Changing a nanobody against a RelE/StbE family toxin, one residue at a time

The surface this nanobody covered was made up of the target's N-terminal strand and the helices that follow it, a mix of hydrophobic and charged side chains. The target was a bacterial mRNA interferase toxin of the RelE/StbE family, from a type II toxin-antitoxin system. All structures and binding effects here were predicted by computer, not measured in a lab.

Target sequence: MFQIRFLEKANHQLKKLEKNKTYKIQFKAVVKALAYLEQNPKHPSLKTHRYSGFSFVKKQVFEAYAQNHTSGAYRIFWYYGENNTIVIISITAHP

Starting nanobody: QVQLQESGGGLVQPGGSLRLSCAASGTNIIVTTMGWYRQAPGKERELVASIAIGGTTKYAESVEGRFTISRDNVKNTLYLQMNSLKPEDTAMYYCRDNSRNSWGQGTQVTVSS

Folding the sequences together gives this model.
Amino acid sequence: MFQIRFLEKANHQLKKLEKNKTYKIQFKAVVKALAYLEQNPKHPSLKTHRYSGFSFVKKQVFEAYAQNHTSGAYRIFWYYGENNTIVIISITAHP
Amino acid sequence: QVQLQESGGGLVQPGGSLRLSCAASGTNIIVTTMGWYRQAPGKERELVASIAIGGTTKYAESVEGRFTISRDNVKNTLYLQMNSLKPEDTAMYYCRDNSRNSWGQGTQVTVSS
């Protein structure tokens, strides 16, 4: 099981999403996706794949989906950190 | 900023029970791995129990079957139910937000006859 850590941008995005009650479905989907990442980043519902953005990150970045059965799933961008860690770069509807 | 405030510690006889609470602000405990740690005099701080984002719990072998970690998402509060307490459980107990590496101030638990 991985430890989840958040970069500051991801922290702010997550707080904004949590506080907006219009987006409760999207927030729940993000929480569920974070739980999957924690257990297994290869879980099929995440559709984990390599991502070429965030050039300031010196490690391979991955994109995962927070599926919510709507037209616009939130995306979670992350990389493998040290000591069995997943570092969350960004959580957004649009990269 | 994350703020964690522990309470519920105290003096208790062997075999007794205590419930520790950790009130969180500046974070939602459901989006982070939360843990209870303890430090006895002259020893390193050690993990007692943790609860993952998905709800999976882990316990140190020395407390398994006696302690139960839980959370109340409405109150944004983490709990540690401590049963069948032993003198060896005497320590300062700390709440931690593992995802943000944030610690509470600690609450003292003393188990003595």

Numbering runs sequentially along each chain and follows no antibody scheme. Each mutant carried one change to the nanobody and was compared with the template, meaning the best design up to that point. Only an improvement replaced the template.

1. Under V31L, predicted affinity fell sharply. The binder's V31, in CDR1, packed against target L14 and F27. Leucine reached the same residues, but the binder's I53 lost contact with target A35. The longer side chain may have fitted poorly enough to nudge CDR2 out of place.

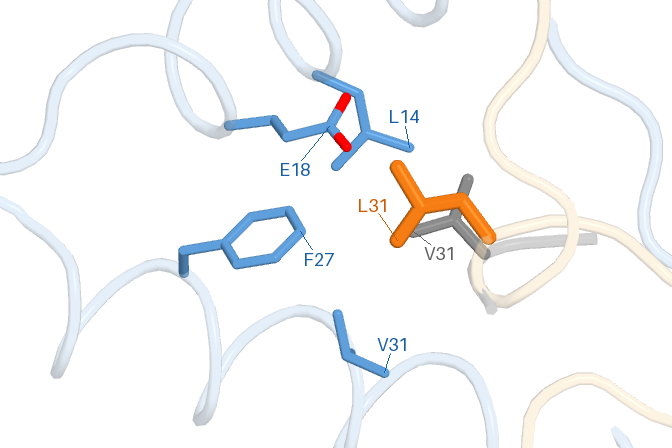
V31L near target L14, E18, F27 and V31, with the old side chain gray, the new one orange and target residues blue. Here and below, any dashes link polar atoms that lie close in one sampled model; the text counts only contacts that most of the models share.

2. Engineered into the template, I30E roughly preserved predicted binding. Both side chains at this CDR1 position only grazed target V31, which probably explains why a charge was tolerated. Elsewhere, the binder's V31 reached target V31 and its S99 gained a backbone hydrogen bond with target F6, while its T33 lost a hydrogen bond to target E38.

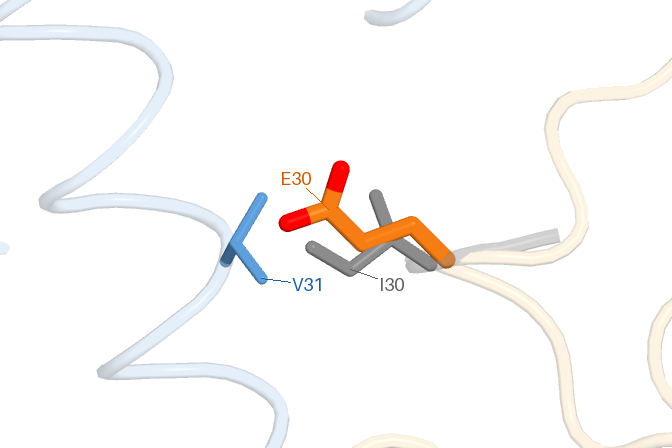
I30E beside target V31.

3. The I53L mutant was compared with the template, and its predicted binding was judged far worse. In CDR2, I53 nestled among target I4, L34, A35 and E38, with a backbone hydrogen bond to E38. The mutant took a different pose, with leucine touching only target V31. The two side chains are the same size, so shape seemed to matter here.

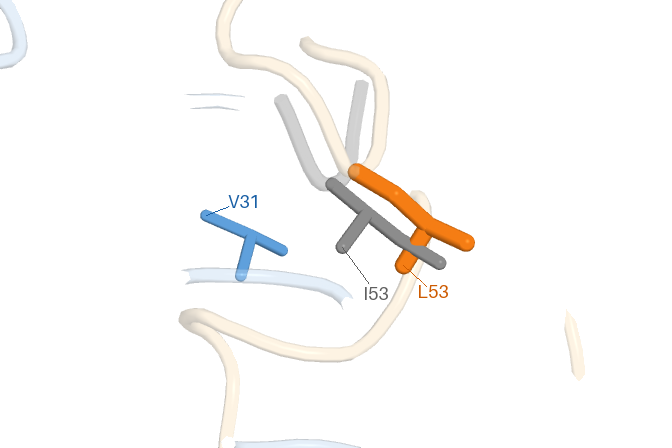
I53L and target V31, with the old binder laid onto the new pose.

4. The N28R mutant was predicted to associate less readily than the template. N28, in CDR1, lay against target E18 and hydrogen-bonded to it. Arginine kept the packing and made a salt bridge, and the binder's V31 picked up target L34. These contacts did not explain the loss, though tying down a long, flexible side chain can cost more than a salt bridge returns.

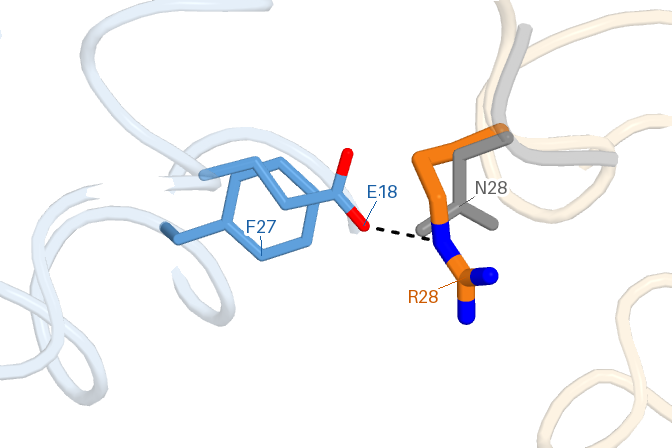
N28R with target E18 and F27.

5. With S99E, predicted affinity dropped steeply. S99, in CDR3, hydrogen-bonded to the backbone of target I4 and rested against target F6. The glutamate mutant could not be placed reliably on the target. A longer, charged side chain probably had no room so close to the strand.

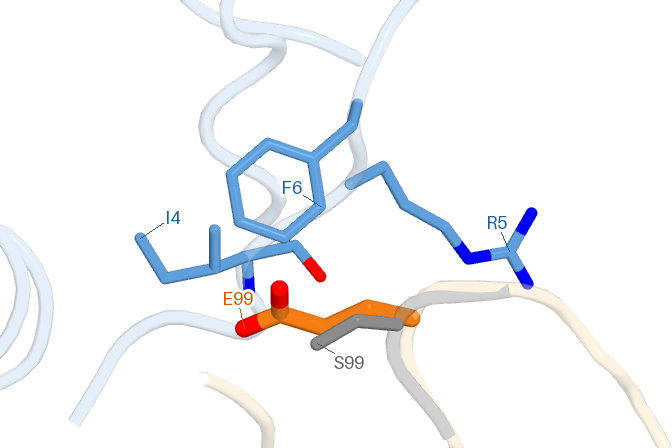
S99E laid onto the earlier design's pose, near target I4, R5 and F6.

6. Introducing I29L loosened predicted binding. Neither residue at this CDR1 position made lasting contact with the target. The binder's S99 gained a backbone hydrogen bond with target F6, and its R100 gained packing against target N11, so the contacts left the loss unexplained. I29 may have helped support its own loop.

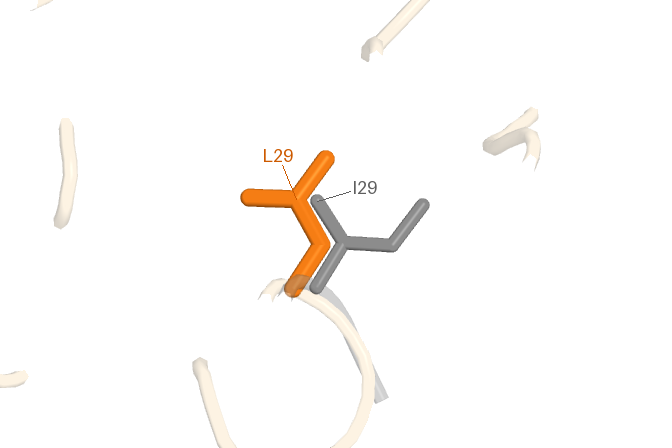
I29L, with no target residue close enough to be drawn.

7. Set against the template, the S99I mutant was judged a far worse binder in the prediction. The pose changed, and isoleucine kept no stable target contact in place of serine's interactions with target I4 and F6. Hydrophobicity might seem suitable beside a phenylalanine, but this branched side chain was probably too bulky.

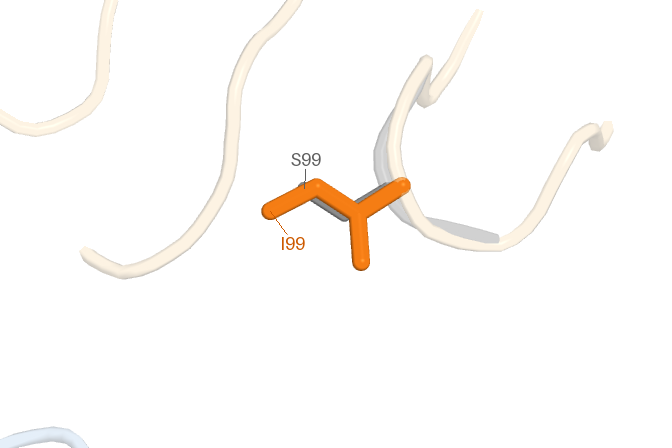
S99I with the old binder laid onto the new pose and no target residue near enough to be drawn.

8. The G26E mutant was expected to associate about as readily as the template. G26, in CDR1, only brushed target K15. Glutamate formed a salt bridge with it, and the binder's R100 gained packing against target N11. Water competes well for charges at the rim of an interface, which may be why the new pair brought no clear benefit.

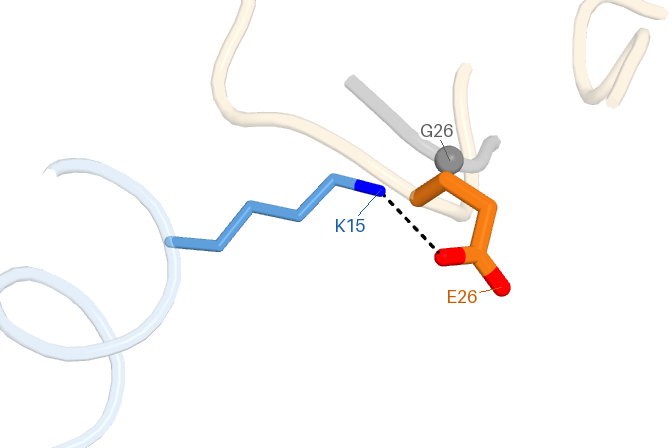
G26E beside target K15.

9. Under I53W, computed affinity went down by a wide margin. The binder shifted to another pose, trading isoleucine's contacts with target I4, L34, A35 and E38 for tryptophan against target V31. The large ring presumably could not fit where isoleucine had sat.

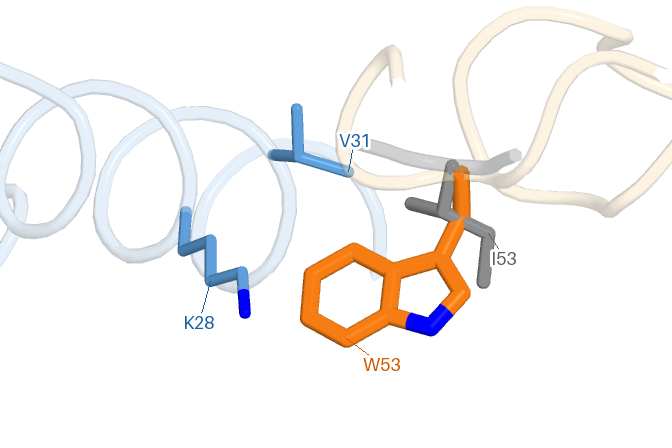
I53W with target K28 and V31, the old binder laid onto the new pose.

10. Built into the template, R100L weakened predicted binding. R100, in CDR3, packed against target F6 and hydrogen-bonded to target N11. Leucine touched N11 but kept neither original interaction. Its side chain cannot hydrogen-bond, so it likely made a poor partner for the asparagine amide.

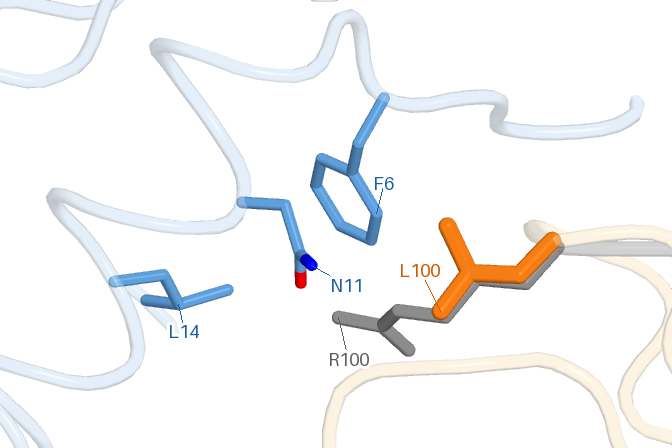
R100L among target F6, N11 and L14.

11. The S99M mutant's predicted binding was judged far worse than the template's. Where serine had contacted target I4 and F6, methionine left the complex without a trustworthy pose. Since methionine is uncharged and flexible, size looked like the problem it shared with glutamate and isoleucine.

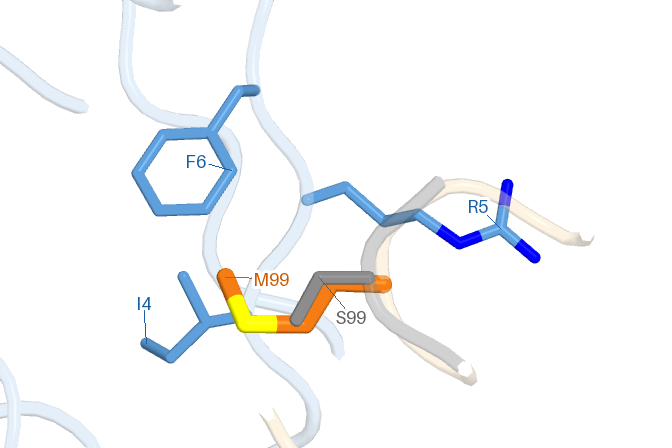
S99M laid onto the earlier design's pose, beside target I4, R5 and F6.

12. The I53V mutant was predicted to bind less readily than the template. The pose changed, and valine lay against target V31, away from isoleucine's site at target I4, L34, A35 and E38. Valine branches like isoleucine but is a carbon shorter, which suggested that the site needed filling completely.

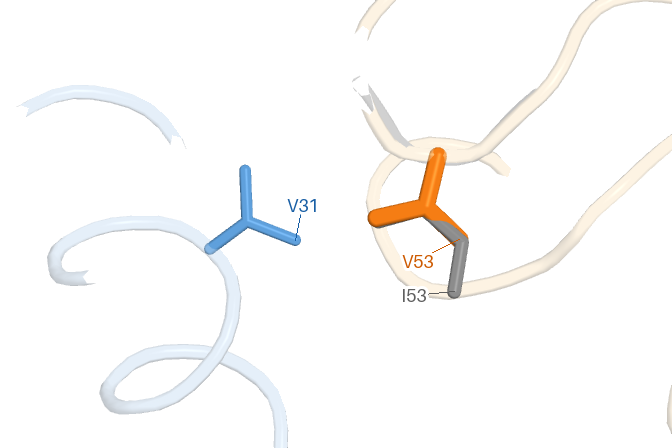
I53V and target V31, with the old binder laid onto the new pose.

13. Under S99A, predicted affinity went up, and this mutant became the template. Alanine gave up serine's hydrogen bond to the backbone of target I4, kept the packing against target F6 and made a backbone hydrogen bond with F6. The binder's V31 also reached F6. That backbone bond had appeared in mutants 2 and 6 without an improvement, so the likelier reason was that a small methyl group suited this tight spot.

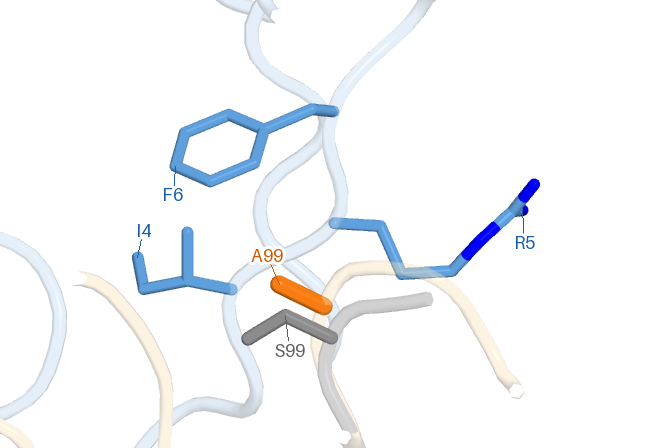
S99A with target I4, R5 and F6.

14. Added to the S99A template, T33R tightened predicted binding and was carried forward. In CDR1, threonine's hydrogen bond to target E38 became a salt bridge. The gain came even though the binder's V31 lost contact with target F6 and its G54 lost a backbone hydrogen bond to E38. Unlike the pairs made at positions 26 and 28, this one lay next to the patch covered by the binder's I53, where partial shelter from water may have strengthened it.

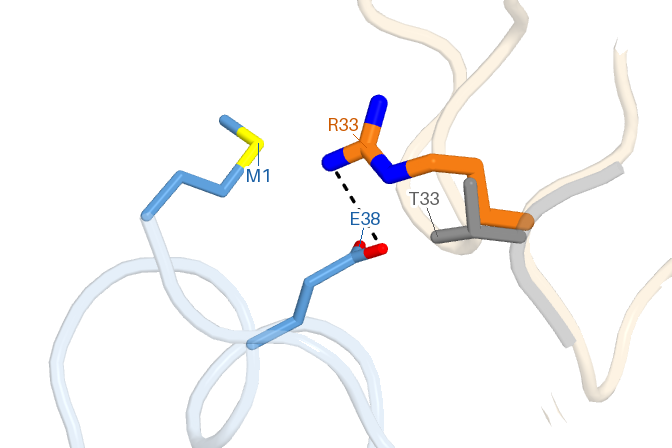
T33R with target M1 and E38.

15. I53V was tested again, now against the template carrying S99A and T33R, and its predicted binding was judged far worse. Valine again touched only target V31, losing the packing with target I4, L34, A35 and E38 and the backbone bond to E38. The improvements elsewhere had apparently not made isoleucine dispensable.

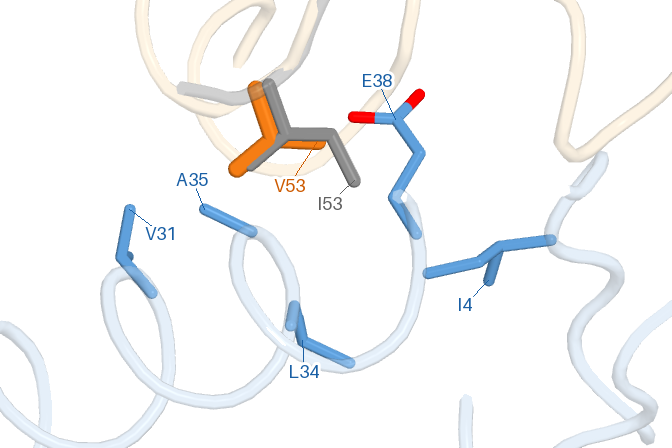
I53V near target I4, V31, L34, A35 and E38.

16. The A99R mutant was expected to associate far less readily than the template. Alanine's packing against target F6 disappeared, and arginine made a salt bridge with target E38 in a different pose. The long side chain probably could not fit by the strand, and the new charge pair did not make up for the rearrangement.

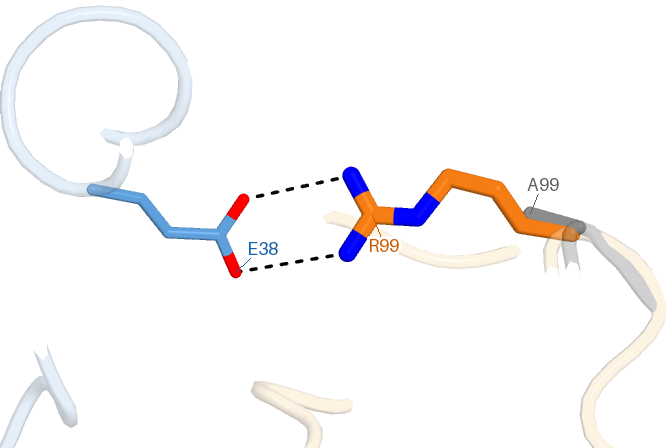
A99R and target E38, with the old binder laid onto the new pose.

17. With A99N, computed affinity declined sharply. Asparagine lost alanine's contact with target F6 and lay against target Q3 and I4, with a backbone hydrogen bond to Q3. The binder's N98 also gained a backbone bond to Q3. Even this modest increase in size seemed to push CDR3 along the strand into a less favorable position.

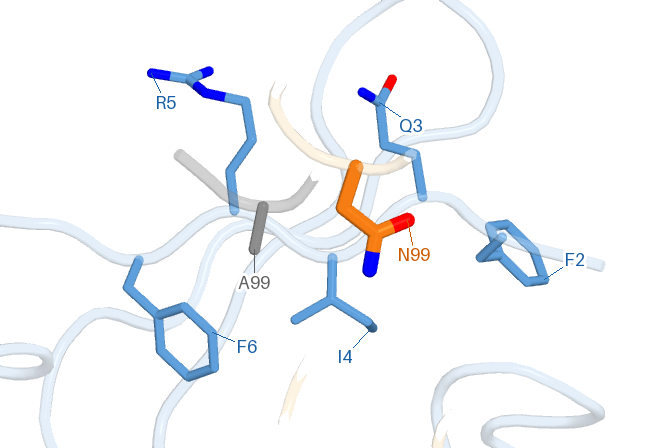
A99N along target F2, Q3, I4, R5 and F6.

18. Engineered into the template, R100H strengthened predicted binding, and the change was kept. Histidine retained the hydrogen bond to target N11 but lost arginine's packing against target F6. Leucine had lost both, which pointed to the hydrogen bond as the more useful interaction. The contacts did not show why histidine beat arginine, though it may have helped to be less flexible and mostly uncharged.

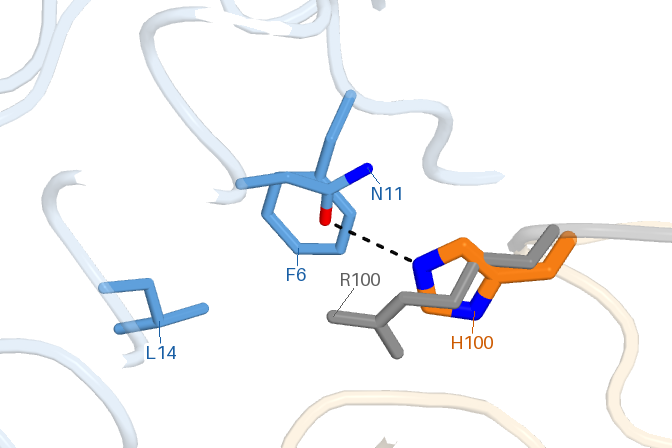
R100H among target F6, N11 and L14.

19. Compared with the template, the I53T mutant's predicted binding was judged far worse. Isoleucine had packed against target I4, L34, A35 and E38, whereas the threonine mutant gave no dependable pose. Threonine probably underfilled the site, as valine seemed to, while also bringing a hydroxyl to a largely hydrophobic patch.

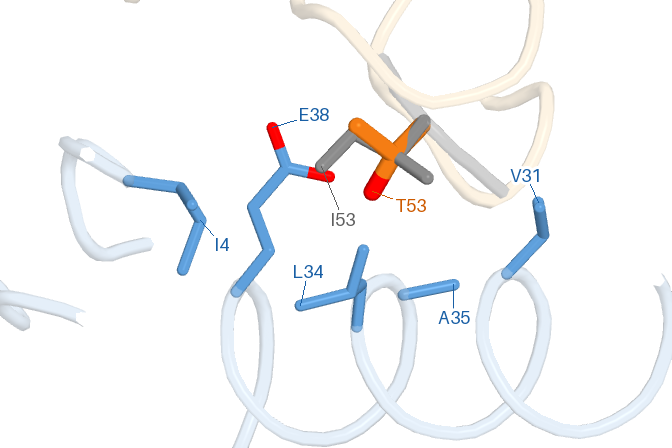
I53T laid onto the earlier design's pose, near target I4, V31, L34, A35 and E38.

The best design overall was mutant 18, which combined S99A, T33R and R100H. It was predicted to bind far better than the starting nanobody, and its interface was modelled with confidence.

Final nanobody: QVQLQESGGGLVQPGGSLRLSCAASGTNIIVTRMGWYRQAPGKERELVASIAIGGTTKYAESVEGRFTISRDNVKNTLYLQMNSLKPEDTAMYYCRDNAHNSWGQGTQVTVSS

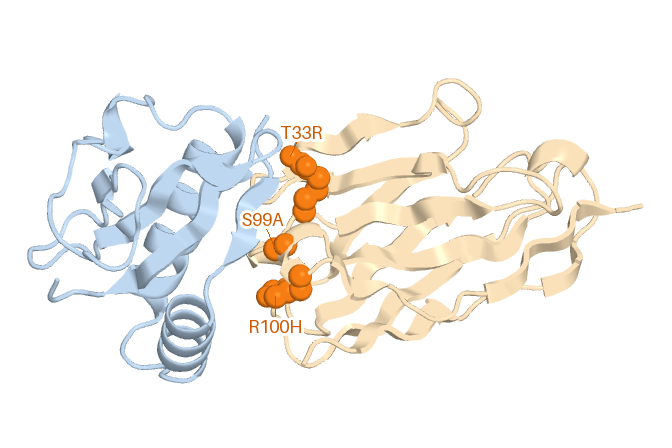
The whole final complex, with the target pale blue, the binder pale orange and the side chains that differ from the start as orange spheres.

The predictions favored a binder that matched this target's shape closely. Binder position 53 needed isoleucine against target I4, L34, A35 and E38, since larger, smaller and differently branched replacements all lost ground. Position 99 needed a very small residue beside target F6, with alanine ahead of serine and everything larger far behind. Valine was preferred to leucine at position 31, against target L14 and F27, and isoleucine was preferred to leucine at position 29, despite having no steady contact there.

Among the polar contacts, the predictions favored arginine at binder position 33, which in the final model paired with target E38, packed against target M1 and hydrogen-bonded to the backbone of target F2. Position 100 did best with a hydrogen-bonding partner for target N11, particularly histidine, and asparagine suited position 28 by target E18 better than arginine did. Positions 26 and 30 accepted glutamate without benefit. The main things to avoid were bulk at 99, any of the tested departures from isoleucine at 53, and assuming that a new salt bridge would be enough to improve predicted binding.